Side-chain substitutions in a nanobody designed against glutathione S-transferase

The target was a glutathione S-transferase from Pseudomonadota, possibly a single domain of the enzyme: MPQDAAGRYETIQWVMFQMGGVGPMFGQLGFFNKFAGKDYEDKRPRDRYVADSKRLLDVLNQRLAGRTWIMGEAYTIADMAIFPWVRNLIGFYEAGDLVGIAGFPHVTRALQTFLGRPAVVRAVHIPRRDKVA

The starting binder was a nanobody (VHH) of 122 residues: EVQLLESGGGEVQPGGSLRLSCAASGFTLSTYWMSWYRQAPGKQREWVSTIFDTGTTEYAESVKGRFTISRDNAKNTLYLQMSSLRAEDTAVYYCAKFDIKSKKLDVDSVSWGQGTLVTVKP

Structure prediction before any mutation:
Amino acid sequence: MPQDAAGRYETIQWVMFQMGGVGPMFGQLGFFNKFAGKDYEDKRPRDRYVADSKRLLDVLNQRLAGRTWIMGEAYTIADMAIFPWVRNLIGFYEAGDLVGIAGFPHVTRALQTFLGRPAVVRAVHIPRRDKVA
Amino acid sequence: EVQLLESGGGEVQPGGSLRLSCAASGFTLSTYWMSWYRQAPGKQREWVSTIFDTGTTEYAESVKGRFTISRDNAKNTLYLQMSSLRAEDTAVYYCAKFDIKSKKLDVDSVSWGQGTLVTVKP
């Protein structure tokens, strides 16, 4: 967590962006593309969540331009909150082509960096889905 | 079995040049996103450059204009041409394969080589 008040509030704003935007919208797209909603003949709900997810990815992509992590050089709780959902969207929900993830290079570069973090970092961050002995 | 083997590291004076190679086996390099990363002692691993499956390239700001990523699909080999080297470029350089199109995206979607050391003398 950044120590100055402006950095702390900005970090919390990105956590709130995940809680109010990224999680709910990516989760709904997952329902309509992967789970029970995939069997609906009407694809308009799925397509709405595709559009909302693209908007959120564009916000993230602009933020990550010129930044290794959301807050800059430091890995923070904002990254811990957001990148597991980006991973789930592309991987488990299989929505990468639908949202055009290749058009968000800063997001995808940061995701690659996130996925490559050492196992010691994994011990302090719950969002990872790998099995632990 | 996916394997990535980096080579071409060594010692160089400031302003010098090196070309790194990453020989890939077990997959067709041009169908994946391929990246170079680097890690200085005591530092976090840092993104350097990516070449996408389309051939489009991107660079970290710190290396733009000095480094060029490329590939030779016939040799299944990734390259990083480094020029105007500075002391802050001293690091172990890693080749990475990333399958952004995988439907089961997890830690196994990133494959790393063992690294090659680049040392830029002060």

Residues are numbered sequentially along each chain, not by an antibody scheme. All structures and changes in binding were computed, and none was measured in the laboratory.

The site was largely helical. In the nanobody's first binding loop, CDR1, W33 lay against target A102 and T108, and S35 formed a hydrogen bond to target Q112. F52 of CDR2 rested on target P105. The framework also took part, with W47 against target R109, W112 against target G116, and Y37 against target Q112 and T113, hydrogen bonding to the latter. In CDR3, F98 covered target L111, Q112 and L115, while I100, K103 and V110 met target I90, E94 and L115, respectively. Binder L105 lay against target R87 and I90, its backbone hydrogen bonded to the arginine. Each mutant was made from, and compared with, the best design so far, called the parent sequence.

E58D probably made no difference to predicted binding. In CDR2, the glutamate had only grazed target H106. The shorter aspartate settled against that histidine and formed hydrogen bonds to it and to the backbone of target G66. These added contacts brought no clear advantage, and the parent sequence was retained.

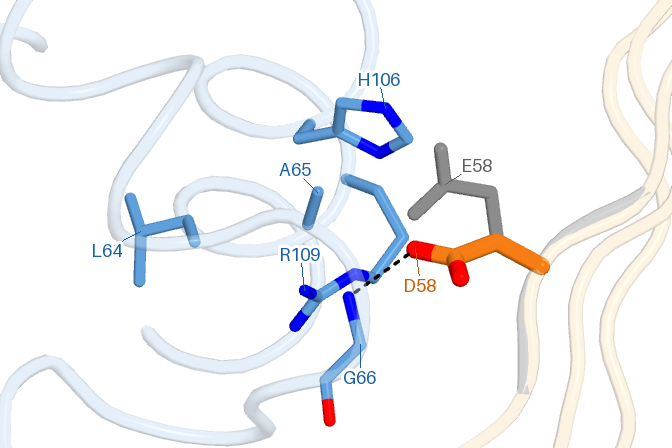
Binder E58D near target G66, H106 and R109, with the old side chain in gray, the new one in orange and target residues in blue. Dashes in these pictures mark polar contacts in a single prediction; the text follows the consensus of the predictions, so the two can differ.

With K104R, the binder was predicted to hold the target less avidly. This CDR3 lysine had made only glancing contact with target G91, and the mutant could not be placed reliably on the target. Arginine preserves the positive charge but ends in a broader group, so charge alone was apparently not enough here. The substitution was dropped.

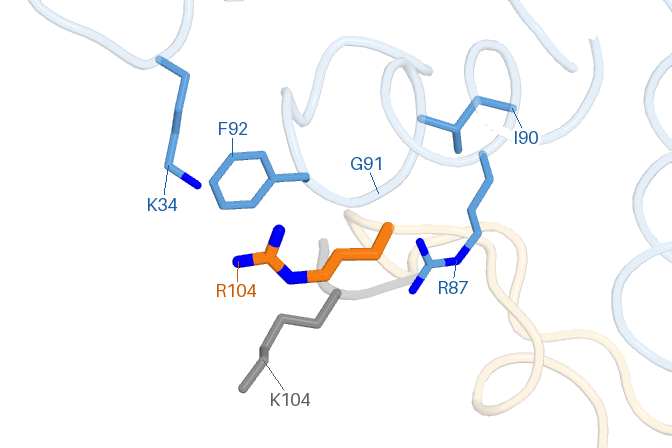
Binder K104R, overlaid on the parent's pose, near target R87, I90 and G91.

For the K103N mutant, binding was expected to be weaker than that of the parent sequence. The CDR3 lysine had lain against target E94, whereas the mutant had no dependable modelled position. A short, neutral asparagine would plausibly give up both the reach and the attraction to that acidic side chain. Lysine was kept.

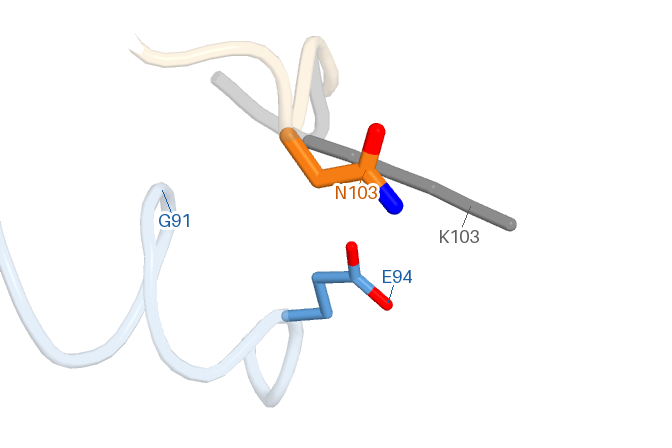
Binder K103N, overlaid on the parent's pose, near target G91 and E94.

According to the prediction, F98D made the binder far worse at holding the target. The phenylalanine had covered target L111, Q112 and L115, and with aspartate the complex became uncertain. A likely reason is that a carboxylate is costly to remove from water and gains little beside leucines. The mutant was set aside.

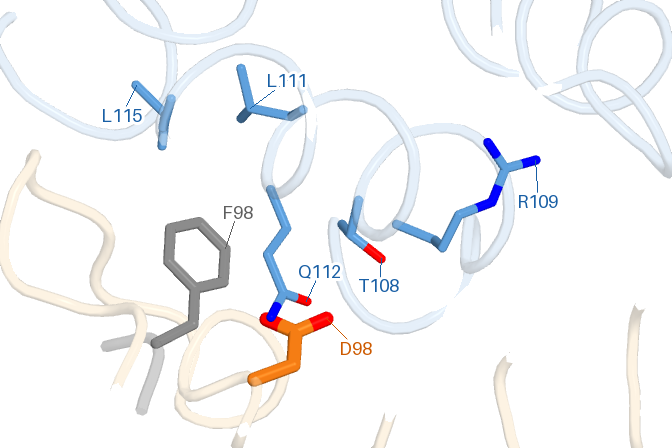
Binder F98D near target L111, Q112 and L115.

F98T probably impaired binding as modelled, though less severely than aspartate had. No reliable arrangement emerged for this mutant either. Threonine is uncharged, but its small, branched side chain presumably could not replace the ring's contacts with the target helix. The parent sequence was unchanged.

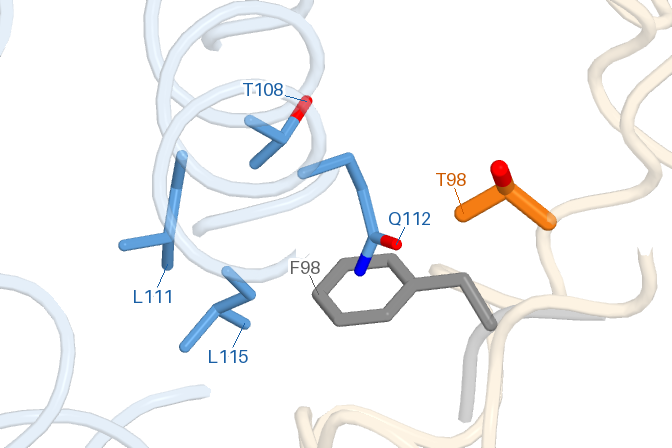
Binder F98T near target T108, L111, Q112 and L115.

With V107T, the binder was predicted to engage the target much as before. The CDR3 valine had brushed target L115, and the similarly shaped threonine rested on target V121 instead. A hydroxyl group thus seemed acceptable here, but the substitution was not adopted.

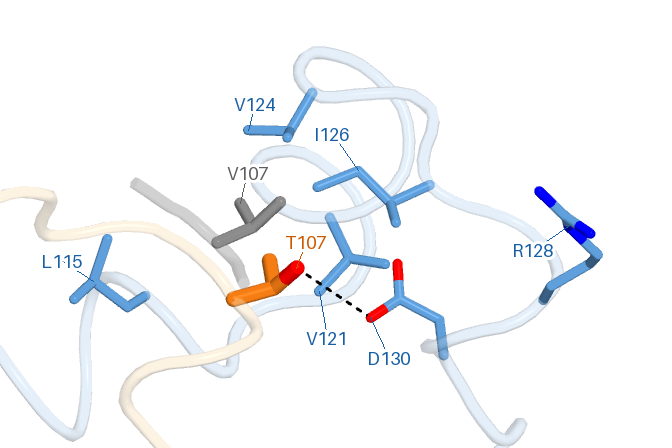
Binder V107T near target L115, V121 and V124.

For the D108G mutant, the expected binding was far weaker than the parent's. Interface contacts did not explain this, since the CDR3 aspartate had no persistent partner on the target and the mutant's placement was uncertain. Glycine allows a backbone much more freedom, so one possibility is that the loop lost a shape its other residues relied on. Aspartate was retained.

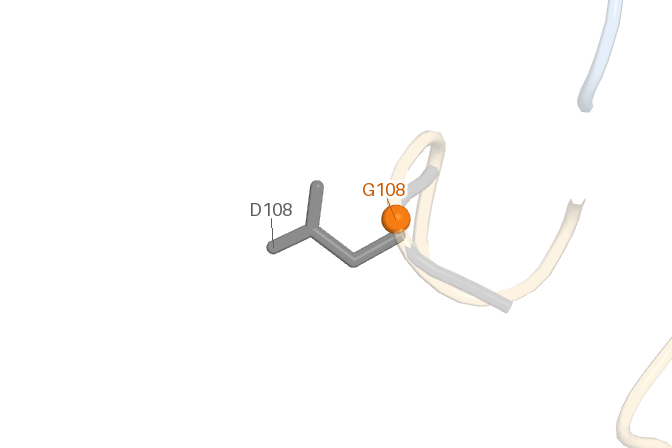
Binder D108G, with no target residue close enough to be drawn.

By the prediction, V107D left the binder no better or worse at holding the target. The valine's faint contact with target L115 disappeared, the aspartate found no lasting partner, and the nanobody shifted. Binder W33 and F52 gained contacts with target Q112 and T108, respectively, and binder T50 formed a hydrogen bond to that glutamine. Meanwhile, binder Y37 lost its packing and side-chain hydrogen bond with target T113, and binder L105 left target I90. The gains and losses may have cancelled, and valine stayed.

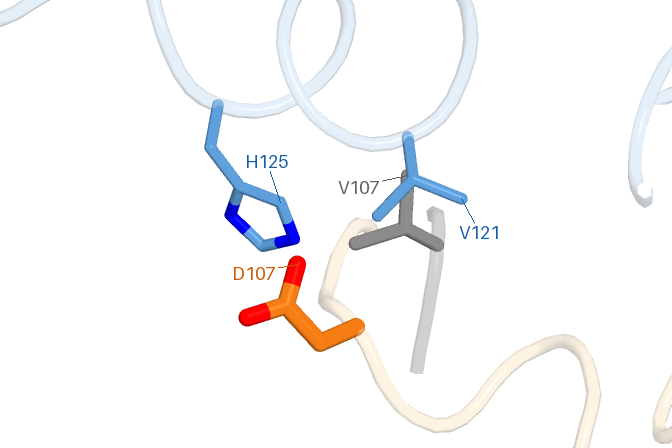
Binder V107D near target V121 and H125, with the parent overlaid on the mutant's pose.

T50N probably weakened the computed binding. This CDR2 threonine had only skimmed target Q112, and the mutant gave no trustworthy structure of the complex, so the contacts offered little explanation. Threonine's compact, branched shape may have suited the local structure better. The substitution was discarded.

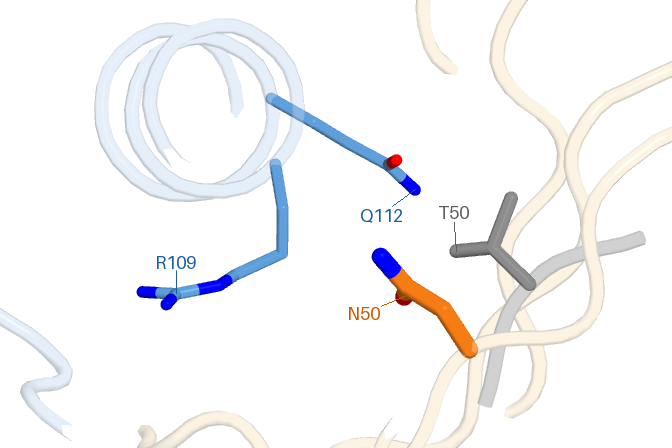
Binder T50N near target R109 and Q112.

With K104N, the modelled binder may well have bound less avidly. The mutant could not be positioned with confidence, and the lysine's marginal contact with target G91 hardly accounted for the loss. As both arginine and asparagine fared worse, lysine's particular combination of length, flexibility and charge may have mattered. It remained in place.

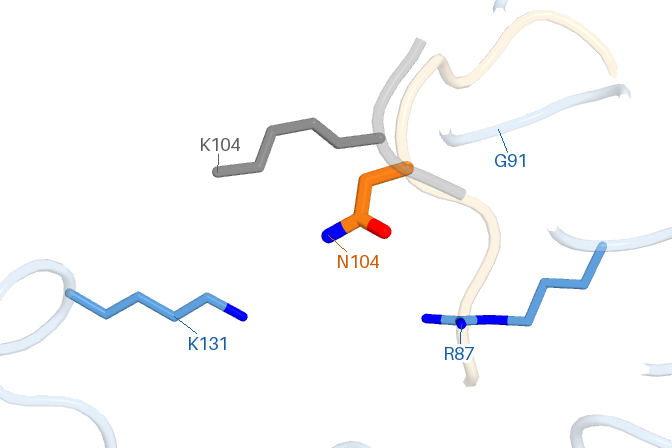
Binder K104N near target R87, G91 and K131.

For the A96T mutant, binding was expected to be on par with that of the parent sequence. At the base of CDR3, alanine had scarcely reached target Q112, whereas threonine formed a hydrogen bond to it. Such a bond replaces others to water, which may explain the lack of a net gain. A96T was not carried forward.

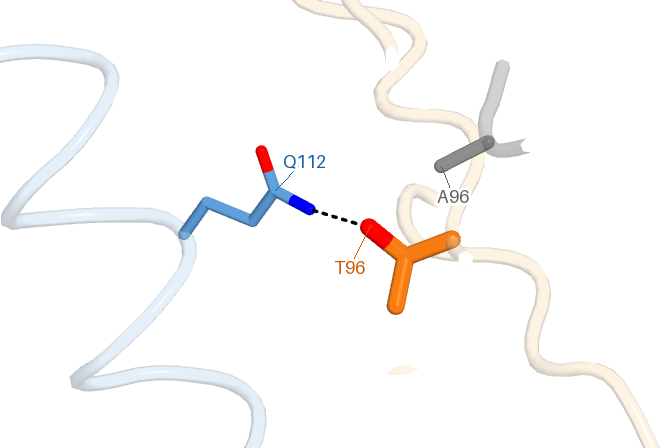
Binder A96T beside target Q112.

According to the prediction, W33Y made the binder better at holding the target. The CDR1 tryptophan had touched target A102 and T108, and tyrosine kept only the contact with the threonine. No new contact explained the improvement, although the smaller ring may have fitted more easily against the helix. This mutant became the parent sequence.

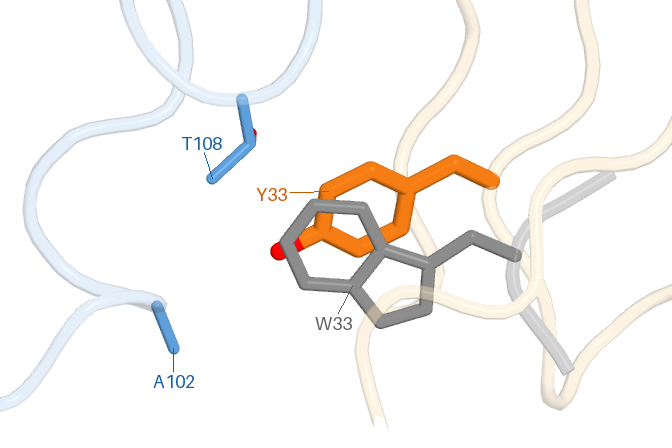
Binder W33Y beside target A102 and T108.

F98N probably had little effect on predicted binding. Asparagine gave up the ring's contacts with target L111 and L115, but stayed against target Q112 and formed hydrogen bonds to it and to the backbone of target T108. Binder I100 now reached target L111 and Q112, and the backbone of binder K97 bonded to the same glutamine. In exchange, binder Y33 left target T108 and binder S35 lost its bond to target Q112. In this parent, at least, a neutral amide and its neighbours could apparently compensate for the ring. Phenylalanine was nevertheless kept.

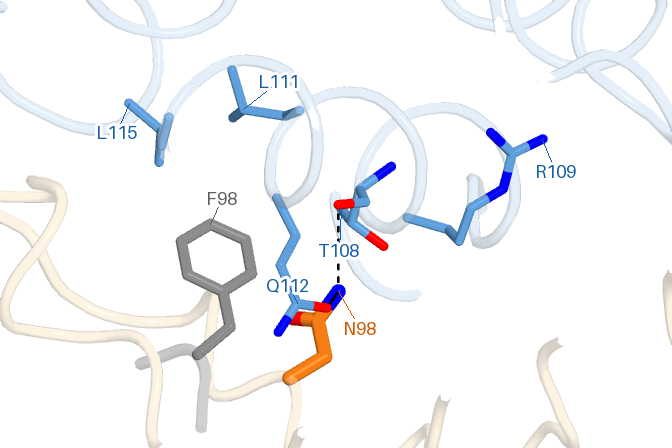
Binder F98N near target T108, L111, Q112 and L115.

With D106Y, the binder was expected to bind just as before. The CDR3 aspartate had lightly touched target R87 and L115. Tyrosine lay against the arginine, a common partner for aromatic rings, and binder Y33 gained a hydrogen bond to target T108. The position seemed tolerant, but the parent sequence stood.

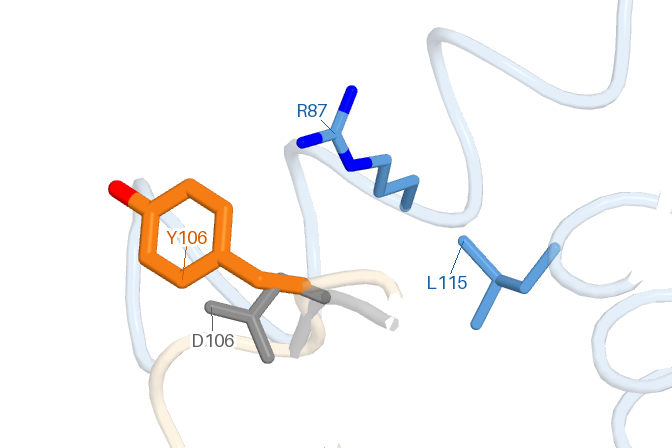
Binder D106Y beside target R87 and L115.

For E58D, now made in the parent carrying W33Y, binding was expected to be stronger. Here the glutamate already lay against target H106, hydrogen bonded to it, and formed a salt bridge with target R109. Aspartate kept the histidine contacts and traded the salt bridge for a hydrogen bond to the backbone of target G66. Binder Y33 also came against target P105 and bonded to target T108, while binder F52 reached target H106. The shorter acid may have let both rings settle onto the helix, a benefit not seen with tryptophan at binder position 33. W33Y+E58D became the parent sequence.

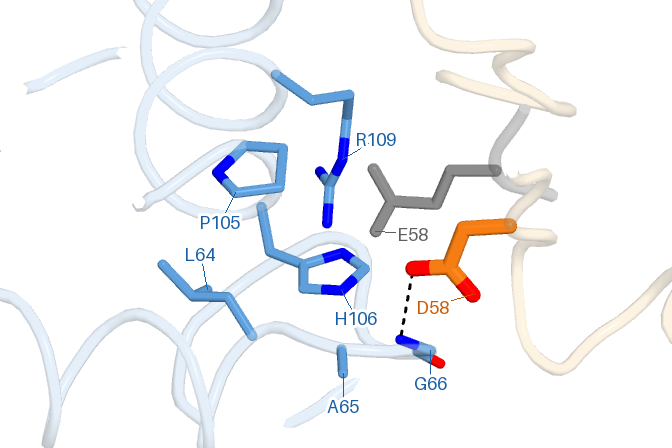
Binder E58D near target G66, P105, H106 and R109.

In the prediction, F98E made the binder much worse at holding the target. Phenylalanine had spanned target T108, Q112 and L115, but glutamate met only the glutamine. Binder S35 and Y37 lost their contacts with target Q112, and binder F52 left target R109, although binder V107 gained target V124. Together with the results for aspartate and asparagine, this suggested that negative charge was more damaging here than polarity itself. The mutant was rejected.

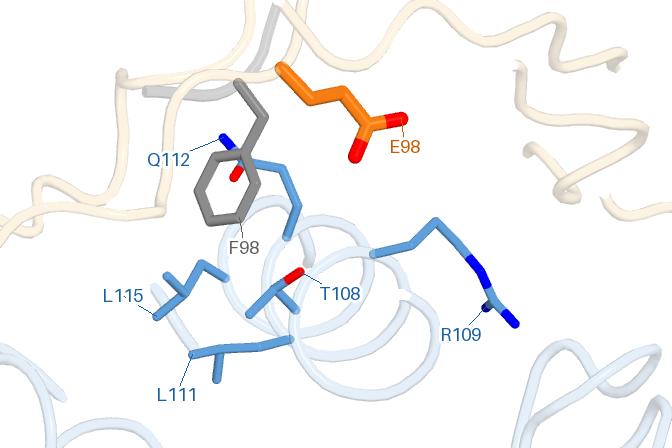
Binder F98E near target T108, Q112 and L115.

V110I probably improved binding as computed. In this parent, the CDR3 valine touched target Q112. Isoleucine, larger by a methylene group, kept that contact and extended to target L115. The added hydrophobic contact plausibly outweighed the loss of the hydrogen bond between binder S35 and target Q112, and V110I joined the parent sequence.

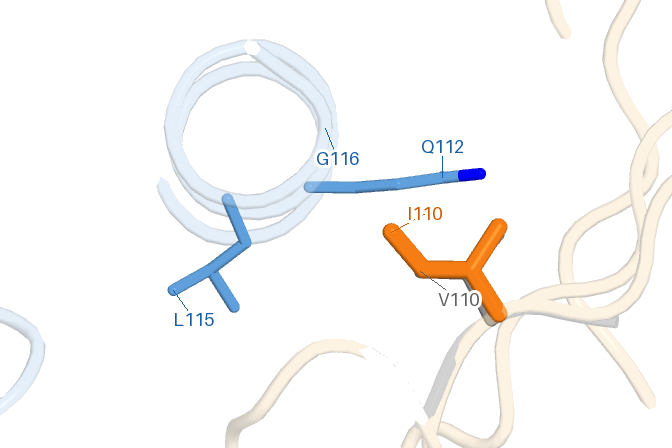
Binder V110I near target Q112, L115 and G116.

With Y33I, the binder was predicted to bind about as avidly as its parent. Tyrosine had rested on target P105, whereas isoleucine lay on target T108, and the bond from binder S35 to target Q112 returned. An aromatic ring therefore seemed dispensable at this position. With no clear gain, tyrosine was retained.

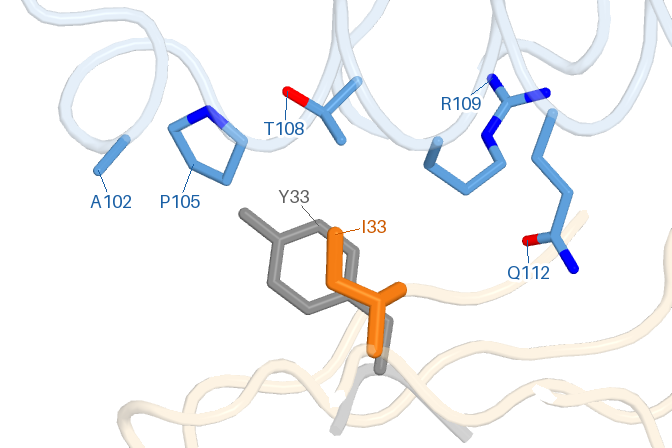
Binder Y33I near target P105, T108 and Q112.

The best design overall was W33Y+E58D+V110I, which had a confidently modelled interface and was predicted to bind far better than the starting nanobody: EVQLLESGGGEVQPGGSLRLSCAASGFTLSTYYMSWYRQAPGKQREWVSTIFDTGTTDYAESVKGRFTISRDNAKNTLYLQMSSLRAEDTAVYYCAKFDIKSKKLDVDSISWGQGTLVTVKP

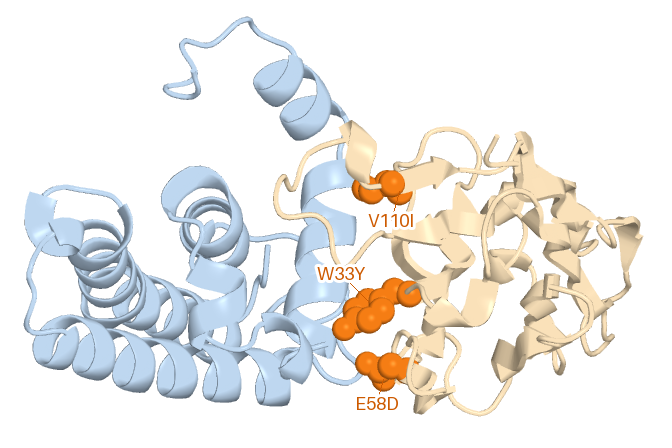
The final complex, with the target in pale blue, the binder in pale orange and the side chains of W33Y+E58D+V110I as orange spheres.

The predictions favored a binder that covered the target helix from P105 to L115 with mostly aromatic and aliphatic side chains. In the final design, binder Y33, Y37, W47, T50, F52, F98 and I110 did this work. Binder position 33 did better with tyrosine than with tryptophan, and isoleucine served about as well as tyrosine. Position 110 preferred isoleucine to valine, and position 98 accepted phenylalanine or a hydrogen-bonding asparagine. Once Y33 was present, aspartate was favored at binder position 58, facing target G66 and H106. Around this core, binder Q44 bonded to target R117, binder K103 formed a salt bridge with target D97, binder L105 met target R87, I90 and L111, and binder V107 lay on target V121 and H125.

Above all, the predictions argued against an acid at binder position 98 and glycine at position 108. They also disfavored threonine at 98 and the tested replacements of binder T50, K103 and K104, whereas positions 96, 106 and 107 tolerated the substitutions tried. They thus favored keeping binder K104 and D108, even though neither made much contact with the target.